User: My target is a bacterial PIN domain-containing protein. What is the site like?

Model: It is mostly helical, with some loop residues, and mixes hydrophobic side chains with charged ones, largely acidic.

User: The target sequence is: MVLVDTNVLIDVLEDDPQWAEWSVTRLRQLSAAHELAINPIVYAELSLAFEQVEELETVVSDLQLRFMEIPRAALFLAGKAFMRYRRKGGMKHNVLPDFFIGAHAAVAELPLLTRDTRRYRTYFPTVHVISPDA

The starting binder, a nanobody, is: QLQLVESGGGLVQAGGSMRLSCAASGSISTYVMGWHRQAPGKQRELVAAIGLLSTKYDDSVKGRFTISRDNTKNTVYLQMNSLKVEDTAVYYCARIDLLRNRPDYWGQGTQVTVSS

Modelled complex:
């Protein structure tokens, strides 16, 4: 099971001229050996691109994405990781999506497919991050 | 602008086979592509779609038709086996816009006629 971050899926949906090919290639490679998953936070972020829920559900089905609920332990860890972010001078007032996504990957011991690795490596160092190796 | 050109249509006897091709003017590797058909007096309907990770078929063609792609040739195929008279239609290649869940580029179509 691999947890897929929003940015990878957006690359594909928007046909990003720089990243769509990388994101599609990695999704195909990983889907050959693993189930691909999203969580409620990724689903909610994707919803911004669609007018109707049925349109988003079609994409979820087409990409064979499994929807995984976030365990309570991961929700708690996300809050604690955000406290460390604030102590290090982070300016955001609400728990950011990355903390929920990273905490889910950490607690469920899932590899995380993403293009944006900085916060995940900082706050969830045990997570195996699959990225363009930026 | 993406351009799509269908070929391979023609006359075939019922029970026969035919392969349609759709040549794209550019890369289709990141696209969802579909074959649609329009029978005389009917609405255009989806026959098959090839997504990034999956394929989908209308129930009337499952087990008889196979959609495939060759991304190195920018080409989508529709292999049609066990053809029936009711498969007679103009067949259109399309790119399916994932955000709007509808085709946004169409080919000109190729006629398939199945005789009894």
């Amino acid at each position: 099971m691999v947890l897929v971050d929003t940015n990878v899926l957006i690359d594909v949906l928007e046909d990003d001229p720089q990243w769509a090919e990388w994101s599609v290639t990695r999704l195909r490679q990983l889907s050959a050996a693993h189930e691909l998953a999203i969580n409620p936070i990724v689903y909610a972020e994707l919803s911004l691109a669609f007018e109707q829920v049925e349109e988003l559900e079609t994409v979820v089905s087409d990409l064979q994405l499994r929807f995984m609920e976030i365990p309570r332990a991961a929700l708690f860890l996300a809050g604690k990781a955000f406290m460390r972010y604030r102590r290090k001078g982070g300016m955001k007032h609400n728990v950011l999506p990355d903390f929920f996504i990273g905490a889910h990957a950490a607690v469920a011991e899932l590899p995380l497919l993403t293009r944006d690795t900085r916060r995940y490596r900082t706050y969830f160092p045990t997570v195996h991050v699959i990225s363009p190796d930026a | 602008q993406l351009q799509l050109v269908e070929s391979g249509g023609g006359l075939v006897q019922a029970g026969g086979s035919m392969r349609l091709s759709c040549a794209a003017s550019g890369s289709i590797s990141t696209y969802v592509m579909g074959w649609h058909r329009q029978a005389p007096g009917k609405q255009r309907e989806l026959v098959a779609a090839i997504g990034l990770l999956s394929t989908k078929y209308d129930d009337s063609v499952k087990g008889r038709f196979t959609i495939s792609r060759d991304n190195t040739k920018n080409t989508v195929y529709l292999q049609m086996n066990s053809l029936k008279v009711e498969d007679t239609a103009v067949y259109y290649c399309a790119r399916i816009d994932l955000l709007r869940n509808r085709p946004d580029y169409w080919g000109q179509g190729t006629q398939v006629t199945v005789s009894s």

Model: All structures and outcomes here come from prediction rather than measurement, so real binding may differ.

User: In the binder's CDR2, Leu52 rests against target Val12 and Leu63, and its backbone hydrogen-bonds to Arg28. Binder Ser54 bonds to the target's Asp62 backbone and touches Gln64. Does Leu52Tyr + Ser54His bind less well than the start?

Model: Yes, it is predicted to bind less well, so the start remains the reference. The mutant cannot be placed reliably. The rings may crowd the interface, but neither can be blamed alone.

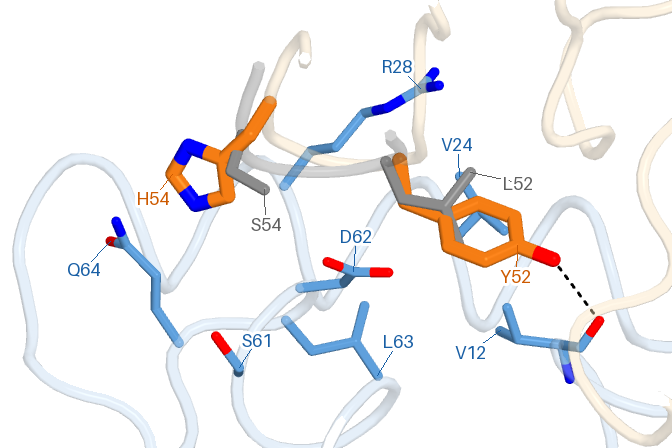
Leu52Tyr + Ser54His near target Val12, Arg28, Asp62 and Leu63, with old side chains gray, new ones orange and target residues blue. The close-ups each come from a single predicted structure, whose polar contacts are dashed; the text counts only contacts that most of the models share.

User: Arg100 in CDR3 only grazes target Glu55. What does Arg100Trp do to binding?

Model: It weakens predicted binding and leaves the binder's position uncertain. A bulky neutral ring probably suits this acidic area less than a positive charge does.

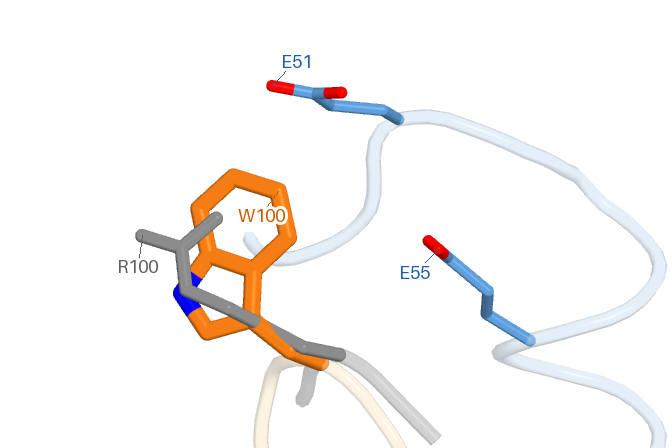
Arg100Trp laid onto the reference pose, beside target Glu51 and Glu55.

User: Tyr31 in CDR1 lies against target Asp15 and hydrogen-bonds to it. Is Tyr31Gln worth pursuing?

Model: Yes, it is expected to bind better and becomes the reference. Glutamine keeps the hydrogen bond without the packing, suggesting that a slimmer polar group is enough here.

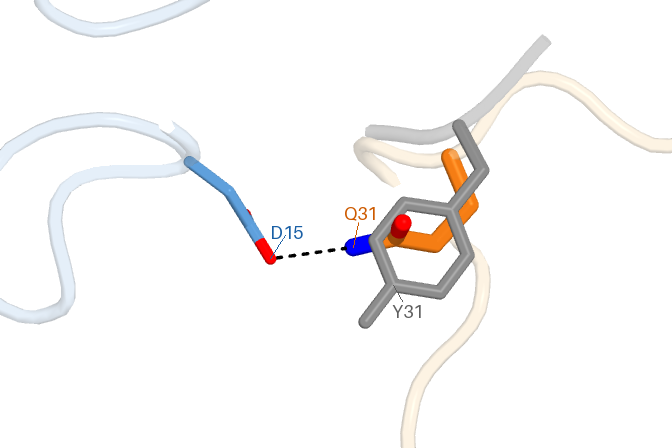
Tyr31Gln beside target Asp15.

User: Binder Thr30 also bonds to target Asp15, while nestling against Ala20, Glu21 and Val24. How would Thr30Leu change the interaction?

Model: It would weaken it greatly in the prediction, with no dependable complex emerging. Leucine lacks the hydroxyl and may be too large for the space.

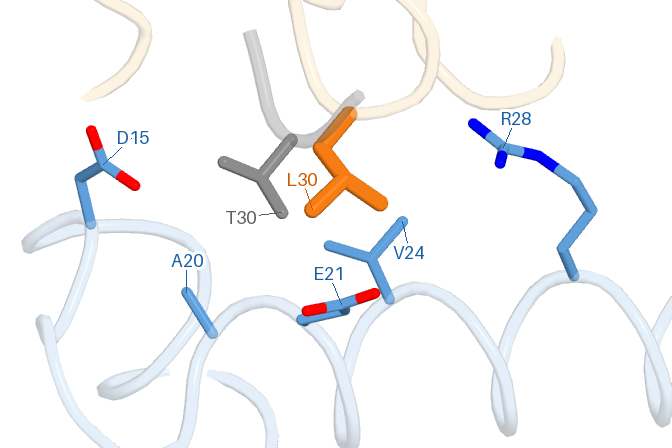
Thr30Leu among target Asp15, Ala20, Glu21 and Val24.

User: Binder Ser29 hydrogen-bonds to target Glu21 and, through its own backbone, to Arg28. Binder Arg100 now brushes target Ala49. Does Ser29His + Arg100Trp bind less well than the reference?

Model: Yes, computed binding is far worse, and the arrangement is unclear. Tryptophan was already unfavorable, and histidine may disrupt CDR1's hydrogen bonds, but its share is not isolated.

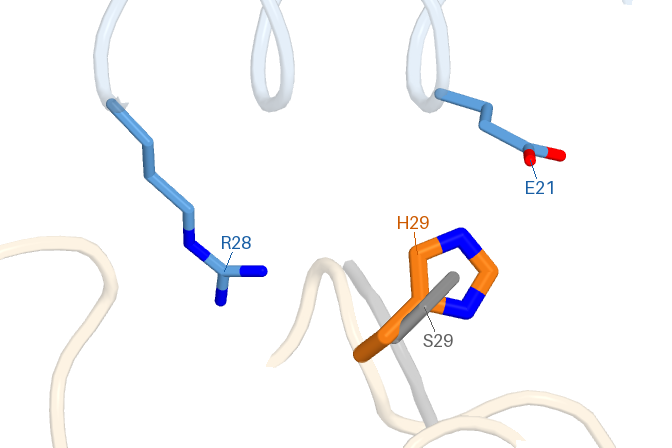
Ser29His beside target Glu21 and Arg28.

User: Binder Leu52 currently touches target Val12, Val24 and Leu63. What does Leu52Asp do to binding?

Model: It sharply weakens modelled binding, and no trustworthy pose remains. Burying a charge among hydrophobic side chains is probably costly.

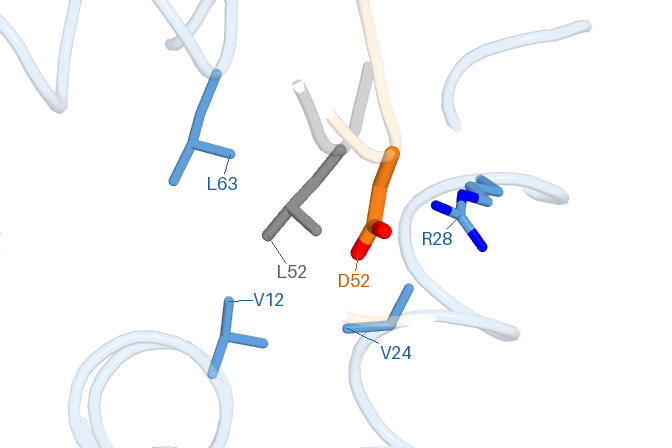
Leu52Asp laid onto the reference pose, near target Val12, Val24 and Leu63.

User: Back at binder Thr30, with its bond to target Asp15 and its helix contacts, is Thr30Val worth pursuing?

Model: No, it is predicted to bind worse. Valine still meets target Ala20, Glu21 and Val24 but loses the hydrogen bond. Since it nearly matches threonine in shape, the hydroxyl appears to matter.

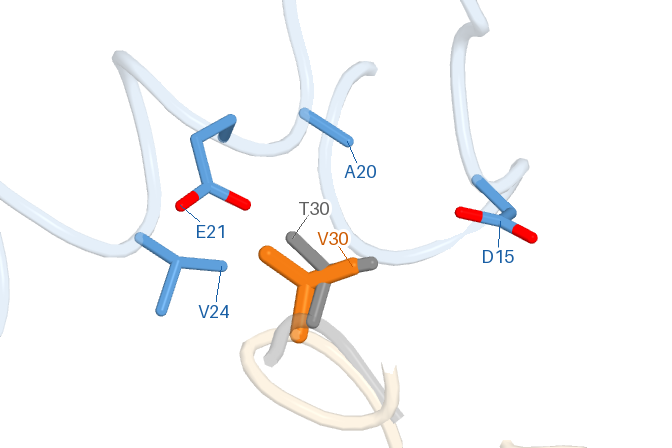
Thr30Val among target Asp15, Ala20, Glu21 and Val24.

User: Binder Gln31 hydrogen-bonds to target Asp15. How would Gln31Arg change the interaction?

Model: It would be expected to weaken it. Arginine leans on Asp15 and forms a salt bridge, but binder Thr30 loses its bond to that residue, and binder Leu52 loses contact with target Val12. Those losses may outweigh the new charge pair.

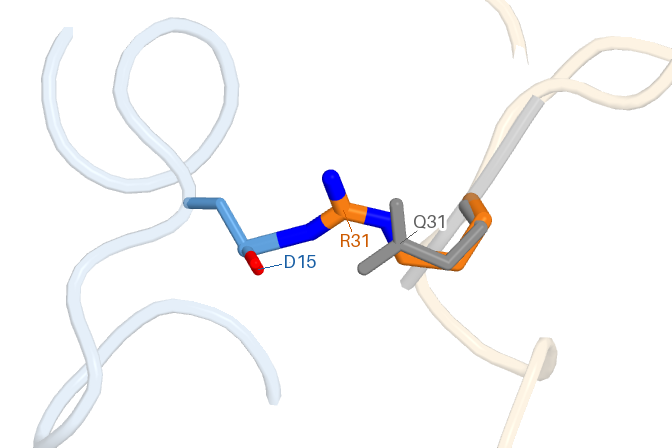
Gln31Arg beside target Asp15.

User: Leu99 in CDR3 sits against target Leu13 and Phe50. Does Leu99Ile bind less well than the reference?

Model: No, it is predicted to bind better and is carried forward. Isoleucine touches the same residues, while binder Ser54 loses its bond to target Asp62. These contacts do not explain the gain.

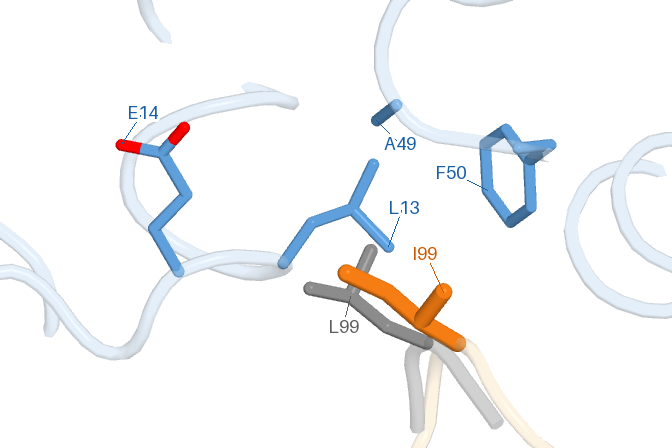
Leu99Ile beside target Leu13 and Phe50.

User: Binder Leu52 now contacts target Val24 and Leu63, keeping its backbone bond to Arg28. What does Leu52Ile do to binding?

Model: It strengthens computed binding, giving a new reference. Isoleucine keeps those contacts and reaches target Val12. Binder Leu53 gains a backbone bond to target Gln64, binder Ser54 regains its bond, and binder Leu98 meets target Val59. Branching nearer the backbone may seat the loop better.

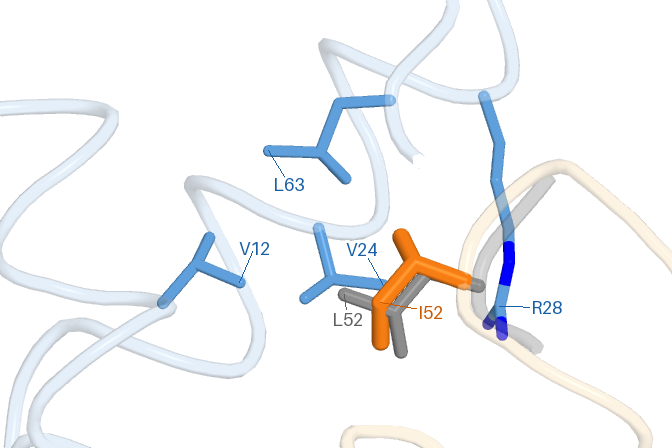
Leu52Ile among target Val12, Val24, Arg28 and Leu63.

User: Binder Ser54 bonds to the target's Asp62 backbone, and binder Leu98 touches target Leu13 and Val59. Is Ser54Lys + Leu98Met worth pursuing?

Model: Yes, predicted binding improves, and both mutations join the reference. Lysine hydrogen-bonds to target Ser61 and forms a salt bridge with Asp62, while methionine lies against target Val12 and Leu13. Binder Leu53 trades its bond to target Gln64 for packing. Charge pairing, a flexible hydrophobic fit or both could be responsible.

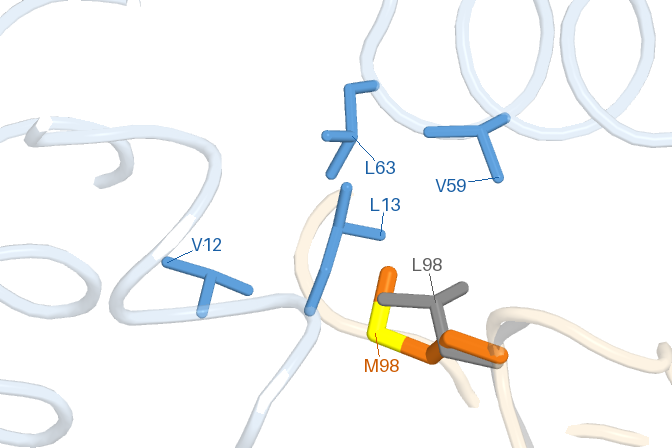
Leu98Met near target Val12, Leu13 and Val59.

User: Asn101 in CDR3 hardly reaches target Thr58. How would Asn101Asp change the interaction?

Model: It would weaken it, according to the prediction. The contact stays marginal and offers no explanation, though a negative charge may be unwelcome near this acidic surface.

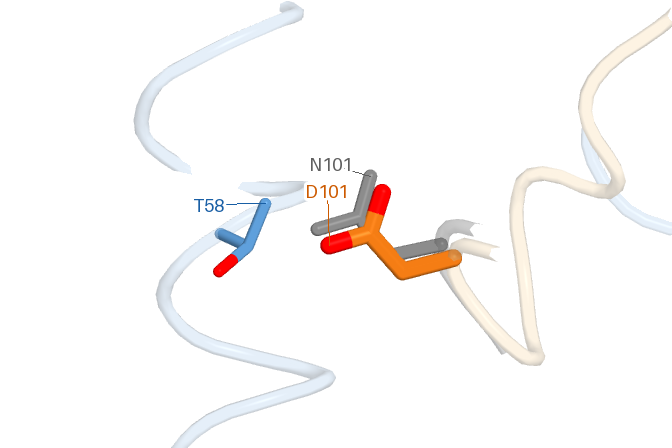
Asn101Asp beside target Thr58.

User: Ser27 in CDR1 hydrogen-bonds to target Glu21. Does Ser27Asn bind less well than the reference?

Model: No, it is expected to bind about as well, and the reference keeps serine. Asparagine only skims Glu21, so that bond seems dispensable.

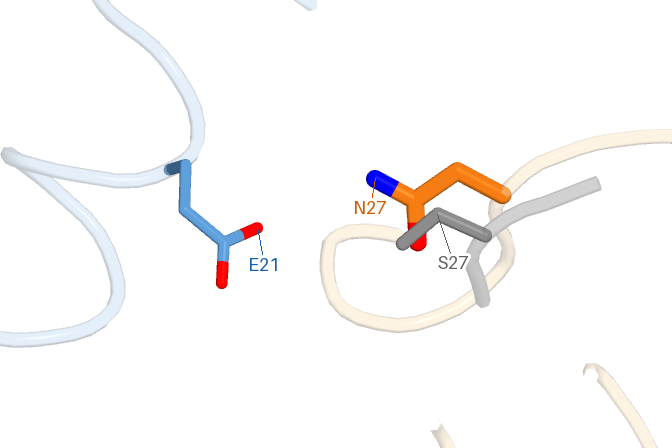
Ser27Asn beside target Glu21.

User: Binder Ser27 has that bond, and binder Met98 touches target Val12 and Leu13. What does Ser27Gly + Met98Gly do to binding?

Model: It greatly weakens predicted binding, leaving the binder without a reliable placement. Lost methionine packing is a plausible cause, but the glycines could also loosen both loops.

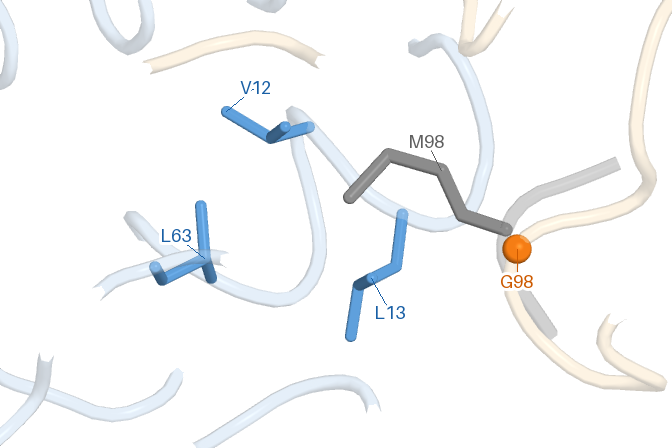
Met98Gly near target Val12, Leu13 and Leu63.

User: Binder Ile52 rests on target Val24 and Leu63, with its backbone bonded to Arg28. Is Ile52Phe worth pursuing?

Model: No, modelled binding is worse. The ring adds contacts with target Val12 and Leu27, but the backbone bond disappears. Binder Leu53 also leaves target Ser31, and binder Lys54 loses its bond to target Ser61. The extra bulk probably displaces CDR2.

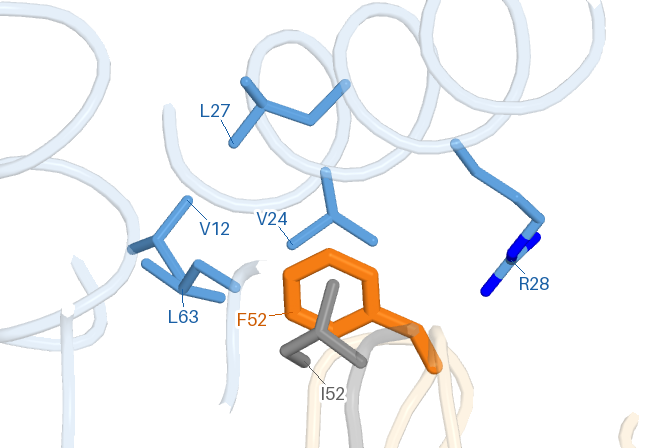
Ile52Phe among target Val12, Val24, Leu27, Arg28 and Leu63.

User: Binder Ser29 bonds to target Glu21 and Arg28, and binder Arg100 now forms salt bridges with target Glu51 and Glu55. How would Ser29Asp + Arg100Tyr change the interaction?

Model: It would be expected to weaken it severely, and the bound geometry is unresolved. Aspartate may repel Glu21, and tyrosine cannot form the salt bridges, but their effects cannot be separated.

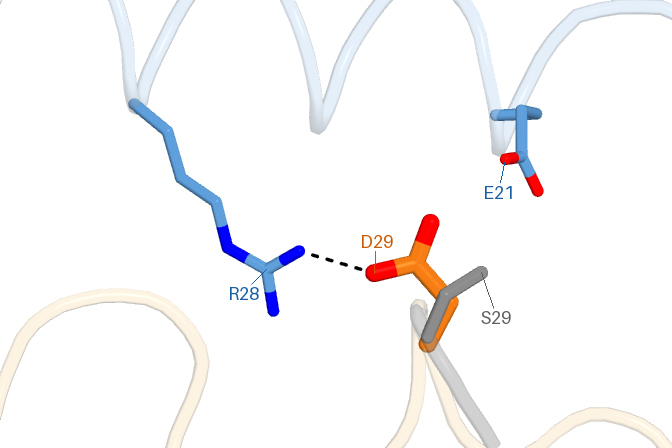
Ser29Asp beside target Glu21 and Arg28.

User: Which design is best overall?

Model: The one carrying Tyr31Gln + Leu52Ile + Ser54Lys + Leu98Met + Leu99Ile. It is predicted to bind far better than the start, with a confidently modelled interface.

Its sequence is: QLQLVESGGGLVQAGGSMRLSCAASGSISTQVMGWHRQAPGKQRELVAAIGILKTKYDDSVKGRFTISRDNTKNTVYLQMNSLKVEDTAVYYCARIDMIRNRPDYWGQGTQVTVSS

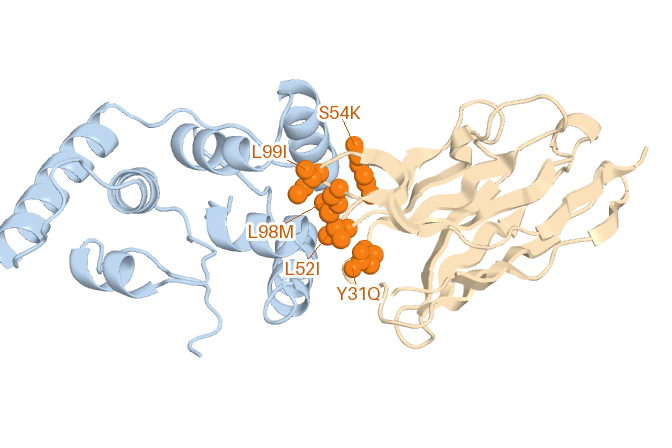
The whole final complex, with the target pale blue, the binder pale orange and side chains that differ from the start as orange spheres.

User: What does this target want from a binder?

Model: The predictions favor nonaromatic hydrophobic side chains at the center: binder Ile52, Met98 and Ile99 cover target Val12, Leu13, Val24, Phe50 and Leu63, with binder Leu53 alongside.

In CDR1 they favor neutral hydrogen-bonding groups, with binder Ser29 facing target Glu21, and binder Thr30 and Gln31 sharing target Asp15. Along the remaining acidic edge they lean toward positive charge, with binder Lys54 and Lys56 at target Asp62 and binder Arg100 at target Glu51 and Glu55, although neither lysine is tested alone.

They disfavor a ring or negative charge at binder position 52, loss of the hydroxyl at 30, arginine at 31, tryptophan at 100, aspartate at 101, and paired glycines at 27 and 98. An added contact seems to be a poor trade when it costs neighboring hydrogen bonds.